Sequence edits to a minibinder against a Bifidobacteriaceae antitoxin

The target was the antitoxin component domain protein of a toxin-antitoxin system from Bifidobacteriaceae.

Target sequence: MSKSNKTNDMVHVAAIRKYLRTAEKFITNVNFDEFTQDEEKQYAVAHAIEQAGENVKKLSTSFRKNVNNVEWREIAGMRDCIVHNYEGIDLEILYFSVKQDSKKVIEILTEYIDKNKEFYNDDLVDFTRVNKPID

Starting binder sequence: SPNLSAEQKEIWEGVLARYLLAALADFGESEPERFIRRVEKARGYVEEYRLDAEALLAALRARLDDEDRAIIERVADAPGVSDDDRAFLRRALE

In silico complex, binder last:
Amino acid sequence: MSKSNKTNDMVHVAAIRKYLRTAEKFITNVNFDEFTQDEEKQYAVAHAIEQAGENVKKLSTSFRKNVNNVEWREIAGMRDCIVHNYEGIDLEILYFSVKQDSKKVIEILTEYIDKNKEFYNDDLVDFTRVNKPID
Amino acid sequence: SPNLSAEQKEIWEGVLARYLLAALADFGESEPERFIRRVEKARGYVEEYRLDAEALLAALRARLDDEDRAIIERVADAPGVSDDDRAFLRRALE
């Protein structure tokens, strides 16, 4: 197992956890009826789920095999299930999928980060700074 | 395009199973009618995308706890539930 793979995987692990935390935060203490009336939350959660899925697609095959208690394909494909026609977002699929899965995946990723801290740094989750490419 | 690959169908089947599981967890403050509408939504996607209904039900069944099963039994016995919805719910208990 290459240190290069773990460094690359950690970039995406950190991003996935950050986006799932964002989605979970917006639905915490919010029932479905309330969620349907808050368009800003709807778009914020949908964006977070799309970004989490895009980062899942960039995880190594080795990572997904080693962390096998997450349905990685379903997270990666979630956007296609919630935006499957021109009529917008399927709010029921979006809300209930986030409510069902986000806390468990956040916990799994947190444990991974804690066990692999040498590959983690705060810059991985700081979206307010422009990070330069590193040669 | 309506051409889903086998992998895309499997993703839908898993997503719908977890959608219904989440709807069961939310049931304690919901009326049976709301849960039935969610069952009908899932069944609608099965028909629309020609998904494997038994794969969906197997994925759901594998994750049900005793409280979930009790809710499904209660909803299946509720007045006004269609024969098709009742059959779907009873298969989830098999």

All structures and changes in binding were predicted by computation, and none was confirmed by measurement.

The first round put tyrosine in place of binder Arg18, a first-helix residue that formed salt bridges with target Glu74 and Asp101. Once this edit was made, the predicted interaction was severely undermined, and the starting design remained the reference. The variant could not be placed reliably on the target, probably because a neutral ring could not replace a positive charge between acidic side chains.

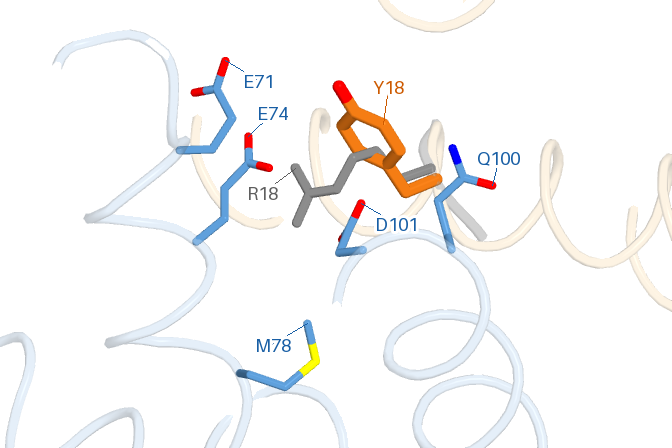
Tyrosine in place of Arg18, laid onto the earlier pose near target Glu74 and Asp101, with the old side chain gray, the new one orange and target residues blue. Here and below, any dashes link polar atoms that lie close in one sampled model; only those that persist from model to model count as bonds in the text.

The second round introduced arginine in place of binder Tyr19, which hydrogen-bonded to target Glu92 and rested against Ile93 and Phe96. The variant's predicted affinity decreased sharply. No dependable complex emerged, suggesting that this largely hydrophobic patch needed the ring more than a charge partner for Glu92.

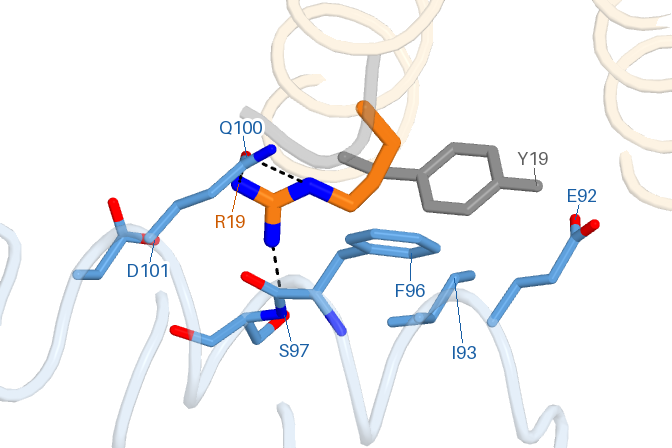
Arginine in place of Tyr19, near target Glu92, Ile93 and Phe96.

The third round combined valine in place of Ile11, which touched target Arg73 and Gly77, with alanine in place of Arg38 and arginine in place of Lys41. On the binder's second helix, Arg38 had leaned on target Phe96, and Lys41 had paired with target Asp90. These edits were predicted to leave the binder about as potent as the reference and were not kept. Val11 and Arg41 preserved the earlier contacts, with Val11 also reaching target Glu74. Ala38 lost touch with the target, but binder Phe27 met Phe96, perhaps compensating.

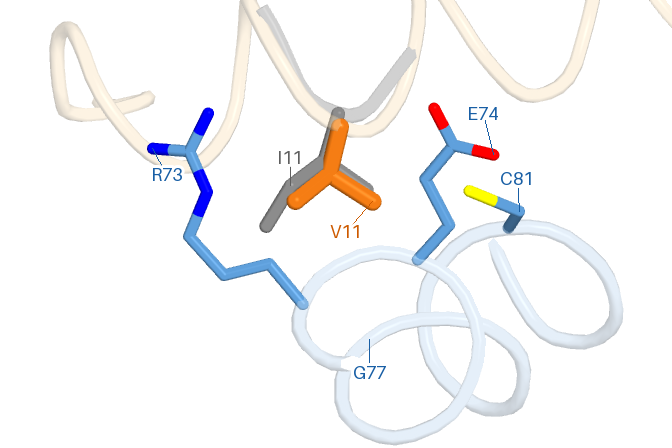
Valine in place of Ile11, near target Arg73, Glu74 and Gly77.

The fourth round tried tyrosine in place of Arg38, beside target Phe96. Under this edit, the modelled interface became weaker. Tyr38 lay against target Glu92 and Phe96, but binder Tyr19 lost its hydrogen bond to Glu92, and binder Arg63 its salt bridge to target Glu71. Since alanine had been tolerated here alongside other edits, the bulky ring seemed a likelier cause than the missing charge.

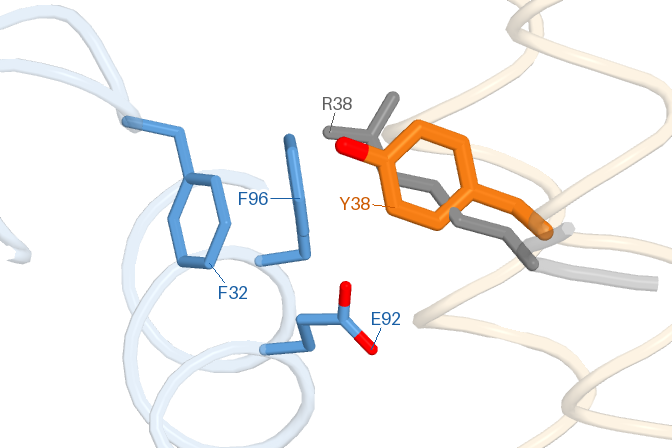
Tyrosine in place of Arg38, near target Phe32, Glu92 and Phe96.

The fifth round set valine in place of Trp12, isoleucine in place of Leu16 and valine in place of Ala23. Trp12 had covered target Cys81 and His84, while the others only grazed target Ile93 and Phe96, respectively. In this variant, the computed association was far weaker than in the reference, with no well-defined binding mode. Loss of the broad indole surface was a plausible cause, although the β-branched replacements might also have destabilized the first helix.

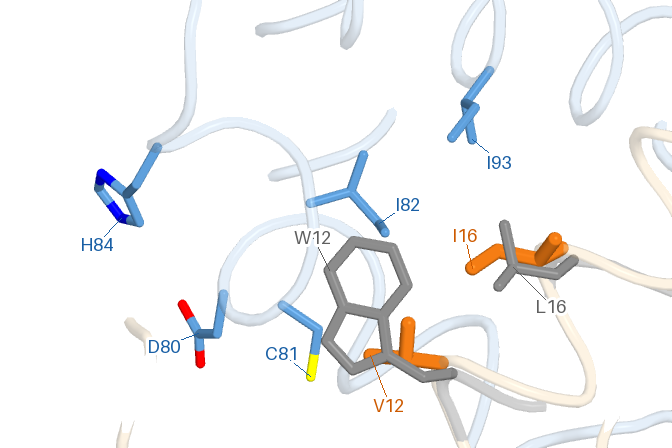
Valine in place of Trp12 and isoleucine in place of Leu16, near target Cys81, His84 and Ile93.

The sixth round brought tyrosine in place of Ile11, glutamine in place of Leu21 and asparagine in place of Arg34. Ile11 had contacted target Arg73 and Gly77, Leu21 target Gln100, and Arg34 target Asp33 through a salt bridge. The variant was predicted to engage the target much less strongly than the reference did. Tyr11 kept the same neighbours and Gln21 hydrogen-bonded to Gln100, but the Asp33 bridge disappeared and binder Tyr45 parted from target His84. Either loss could have mattered, and no single edit could be blamed.

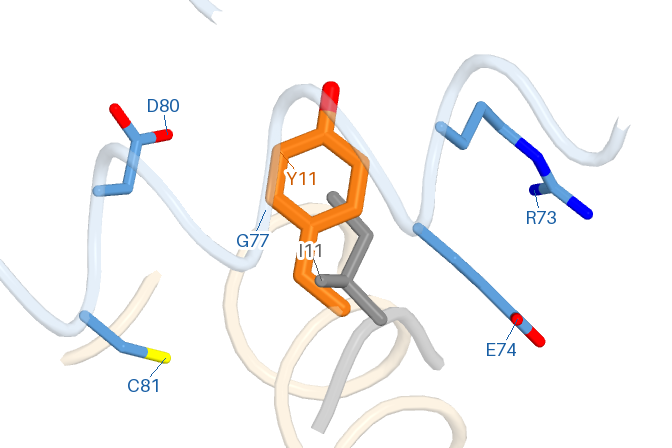
Tyrosine in place of Ile11, near target Arg73 and Gly77.

The seventh round put leucine in place of Glu7, which sat early in the binder's first helix and only brushed target Arg73. With this edit made, the predicted interaction was badly undermined, and the binder's placement became uncertain. Attraction to Arg73 may have contributed, but so faint a contact did not explain so large an effect.

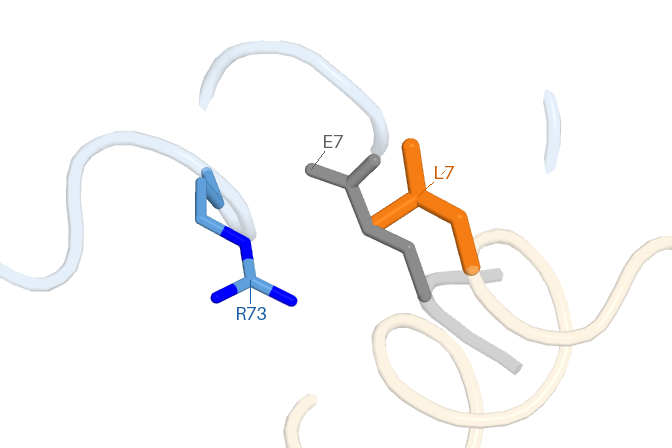
Leucine in place of Glu7, near target Arg73.

The eighth round tested threonine in place of binder Val15, which nestled among target Glu74, Met78 and Cys81. The variant's computed affinity decreased. Thr15 retained only Cys81, and other contacts shifted, including loss of the bridge from binder Arg63 to target Glu71. Threonine resembles valine in shape, so its hydroxyl probably suited the nonpolar surface around Met78 less well than a methyl group.

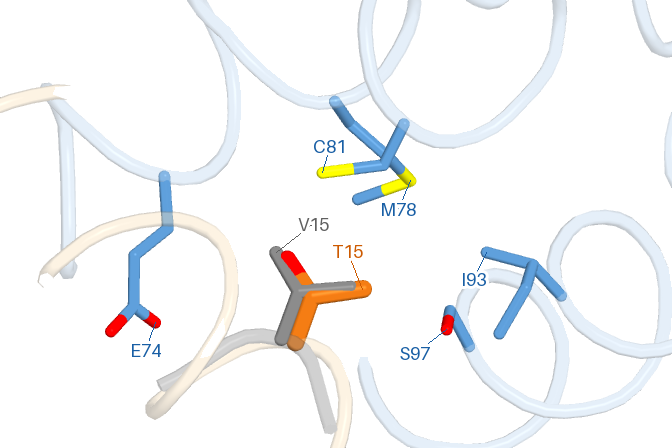
Threonine in place of Val15, near target Glu74, Met78 and Cys81.

The ninth round introduced valine in place of Leu21, a first-helix residue lying against target Gln100. This edit was predicted to render the binder more potent, and the variant became the reference. Val21 still touched Gln100, which binder Arg18 now reached while giving up target Asp101. Binder Phe27 met target Phe96, and binder Arg38 formed a salt bridge with target Glu92. The shorter side chain may have let the helix settle more favorably, although these gains had also appeared in the threonine variant and could not alone explain the result.

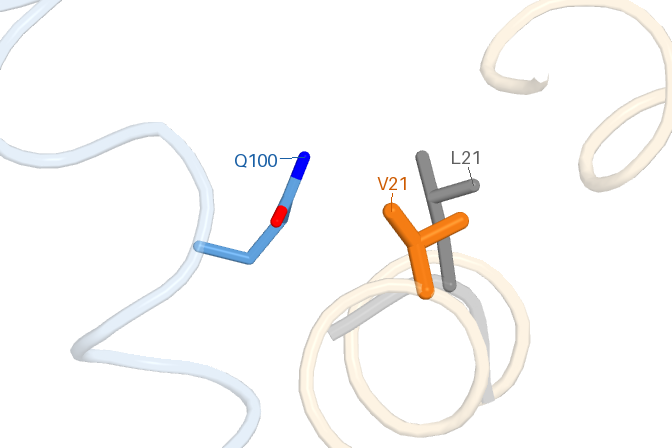
Valine in place of Leu21, near target Gln100.

The tenth round, with Val21 carried forward, put arginine in place of binder Glu10, a salt-bridge partner of target Arg73. Under this charge reversal, the modelled interface became neither clearly stronger nor weaker, and the reference stood. Arg10 scarcely reached Arg73, but binder Arg18 regained target Asp101 and binder Tyr49 met target His84. The Glu10 bridge was apparently dispensable, or else offset by those gains.

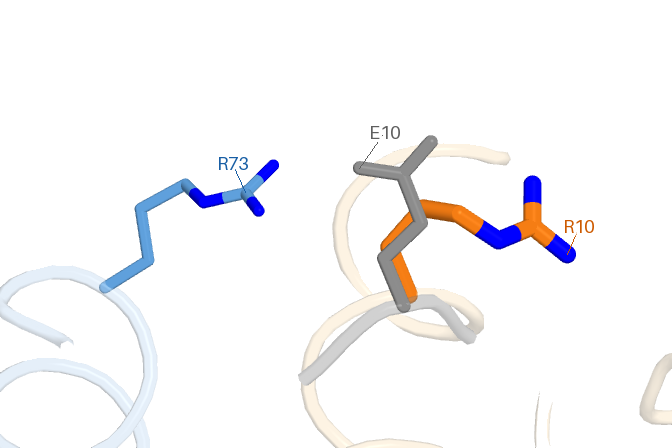
Arginine in place of Glu10, near target Arg73.

The eleventh round altered the binder's second helix, with lysine in place of Arg38, arginine in place of Lys41 and lysine in place of Glu48. Arg38 and Lys41 had paired with target Glu92 and Asp90, respectively, whereas Glu48 had no lasting partner on the target. In this variant, predicted binding was far weaker than in the reference. Both salt bridges survived and Lys48 merely skimmed target Asn85, so the contacts left the decline unexplained.

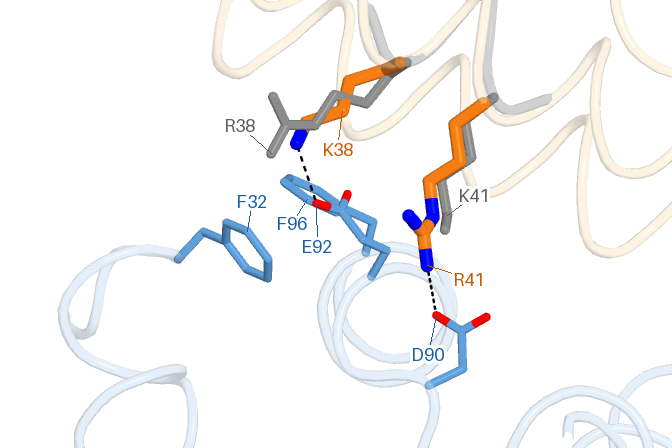
Lysine in place of Arg38 and arginine in place of Lys41, near target Asp90, Glu92 and Phe96.

The twelfth round combined arginine in place of Gly14, glutamate in place of Asp26 and alanine in place of Arg38. Gly14 had lightly touched target Glu74, while Asp26 and Arg38 formed salt bridges with target Lys99 and Glu92, respectively. The modelled variant engaged the target far less strongly than the reference did. Both bridges were lost, and Arg14 paired with Glu74 but came close to the like charge of target Arg73. Repulsion, crowding and the lost pairs could each have contributed.

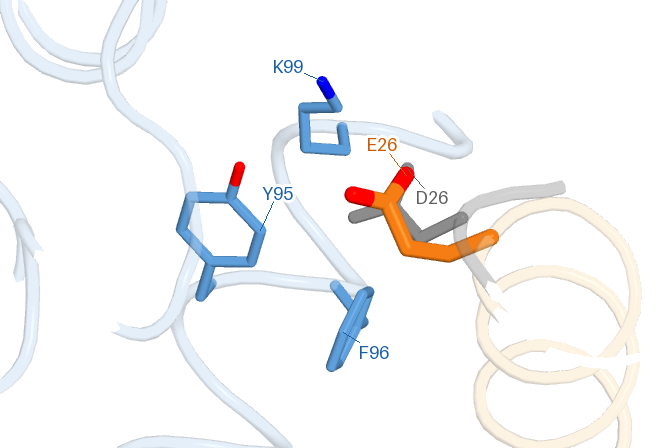
Glutamate in place of Asp26, near target Tyr95, Phe96 and Lys99.

The thirteenth round made a single edit beside target Glu74, leucine in place of Gly14. Once it was made, the predicted interaction was greatly undermined. The binder adopted a different pose, with Leu14 just grazing target His47, which suggested that the original arrangement had little room for a large side chain here.

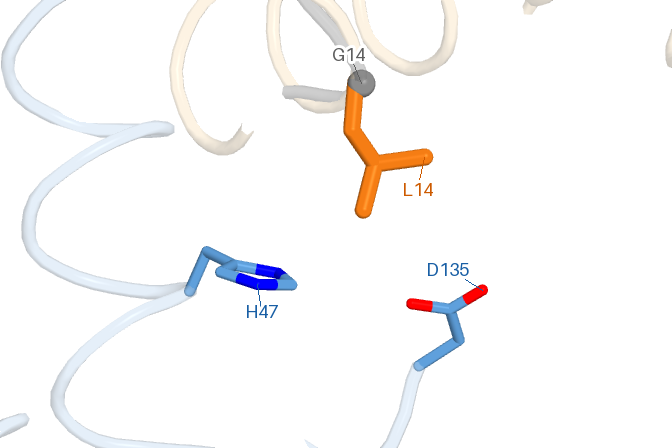
Leucine in place of Gly14, with the earlier binder laid onto the variant's pose and target His47 and Asp135 drawn.

The fourteenth round tried tyrosine in place of Gly14, again next to target Glu74. The variant's expected affinity fell steeply, and no trustworthy pose was found. Charged, aliphatic and aromatic replacements had now all accompanied large declines, pointing to bulk as the likely difficulty.

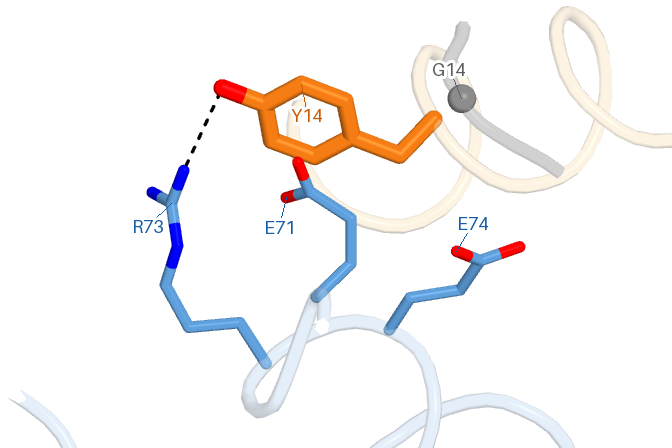
Tyrosine in place of Gly14, near target Glu71, Arg73 and Glu74.

The fifteenth round set methionine in place of Trp12, histidine in place of Val15 and methionine in place of Phe27. Trp12 had contacted target Cys81 and His84, Val15 target Met78, Cys81 and Ser97, and Phe27 target Phe96. Together, the edits were predicted to render the binder far less potent than the reference. Its position on the target was unresolved. The loss of aromatic surfaces and a polar ring beside Met78 were plausible but inseparable causes.

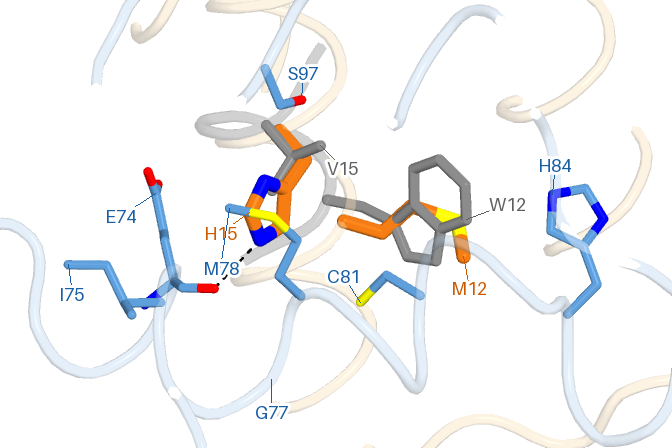
Histidine in place of Val15 and methionine in place of Trp12, near target Met78, Cys81 and His84.

The sixteenth round brought valine in place of Ile11, glycine in place of Ala22 and leucine in place of Val75. Ile11 had rested on target Arg73 and Gly77, and Ala22 on target Phe96, while Val75, in the binder's fourth helix, made no persistent target contact. Under these edits, the modelled interface became stronger, and all three were kept. Val11 held the same contacts, Gly22 only brushed target Phe96 and Gln100, and Leu75 stayed clear of the interface. Binder Arg18 gained packing against target Met78 and Ser97, and binder Tyr49 against target His84. Smaller residues may have seated the first helix more snugly, but no edit was tested alone.

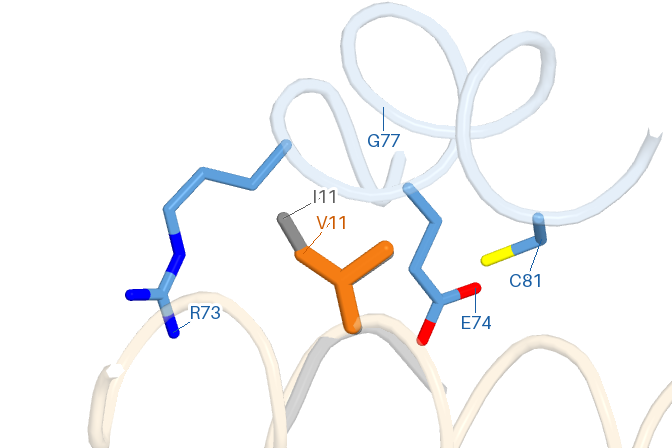
Valine in place of Ile11, near target Arg73, Gly77 and Cys81.

This variant was the best overall and was predicted to bind far better than the starting design. It carried Val11, Val21, Gly22 and Leu75.

Final binder sequence: SPNLSAEQKEVWEGVLARYLVGALADFGESEPERFIRRVEKARGYVEEYRLDAEALLAALRARLDDEDRAIIERLADAPGVSDDDRAFLRRALE

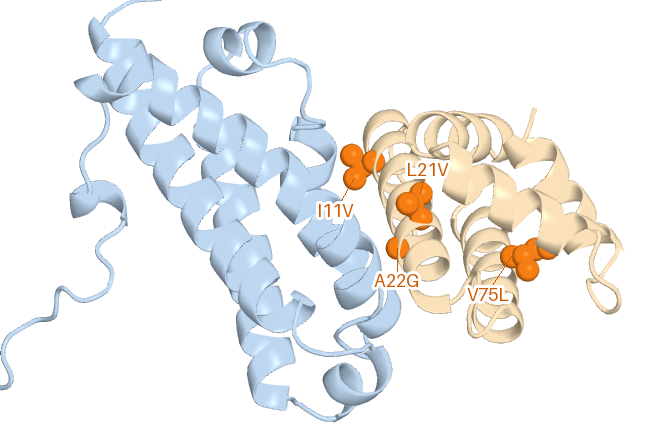
The final complex, with the target pale blue, the binder pale orange and side chains that differ from the start as orange spheres.

The predictions favored an interface carried by the binder's first helix: cationic Arg18 against target Glu74 and Asp101, aromatic Tyr19 against target Glu92, Ile93 and Phe96, and nonpolar Val15 against target Met78 and Cys81. They also favored keeping acidic Glu7 near target Arg73 and, on the evidence of combined edits only, the large ring of Trp12 against target Cys81 and His84. Around this core, binder Asp26, Arg34 and Lys41 paired with target Lys99, Asp33 and Asp90, respectively, and binder Tyr45 and Tyr49 held target His84, although their separate contributions were untested.

On the binder, the predictions preferred valine to leucine at position 21, accepted smaller residues at 11 and 22, and tolerated charge reversal at 10. They argued against bulk at position 14, polarity at 15, tyrosine at 38, and removal of either the charge at 18 or the ring at 19.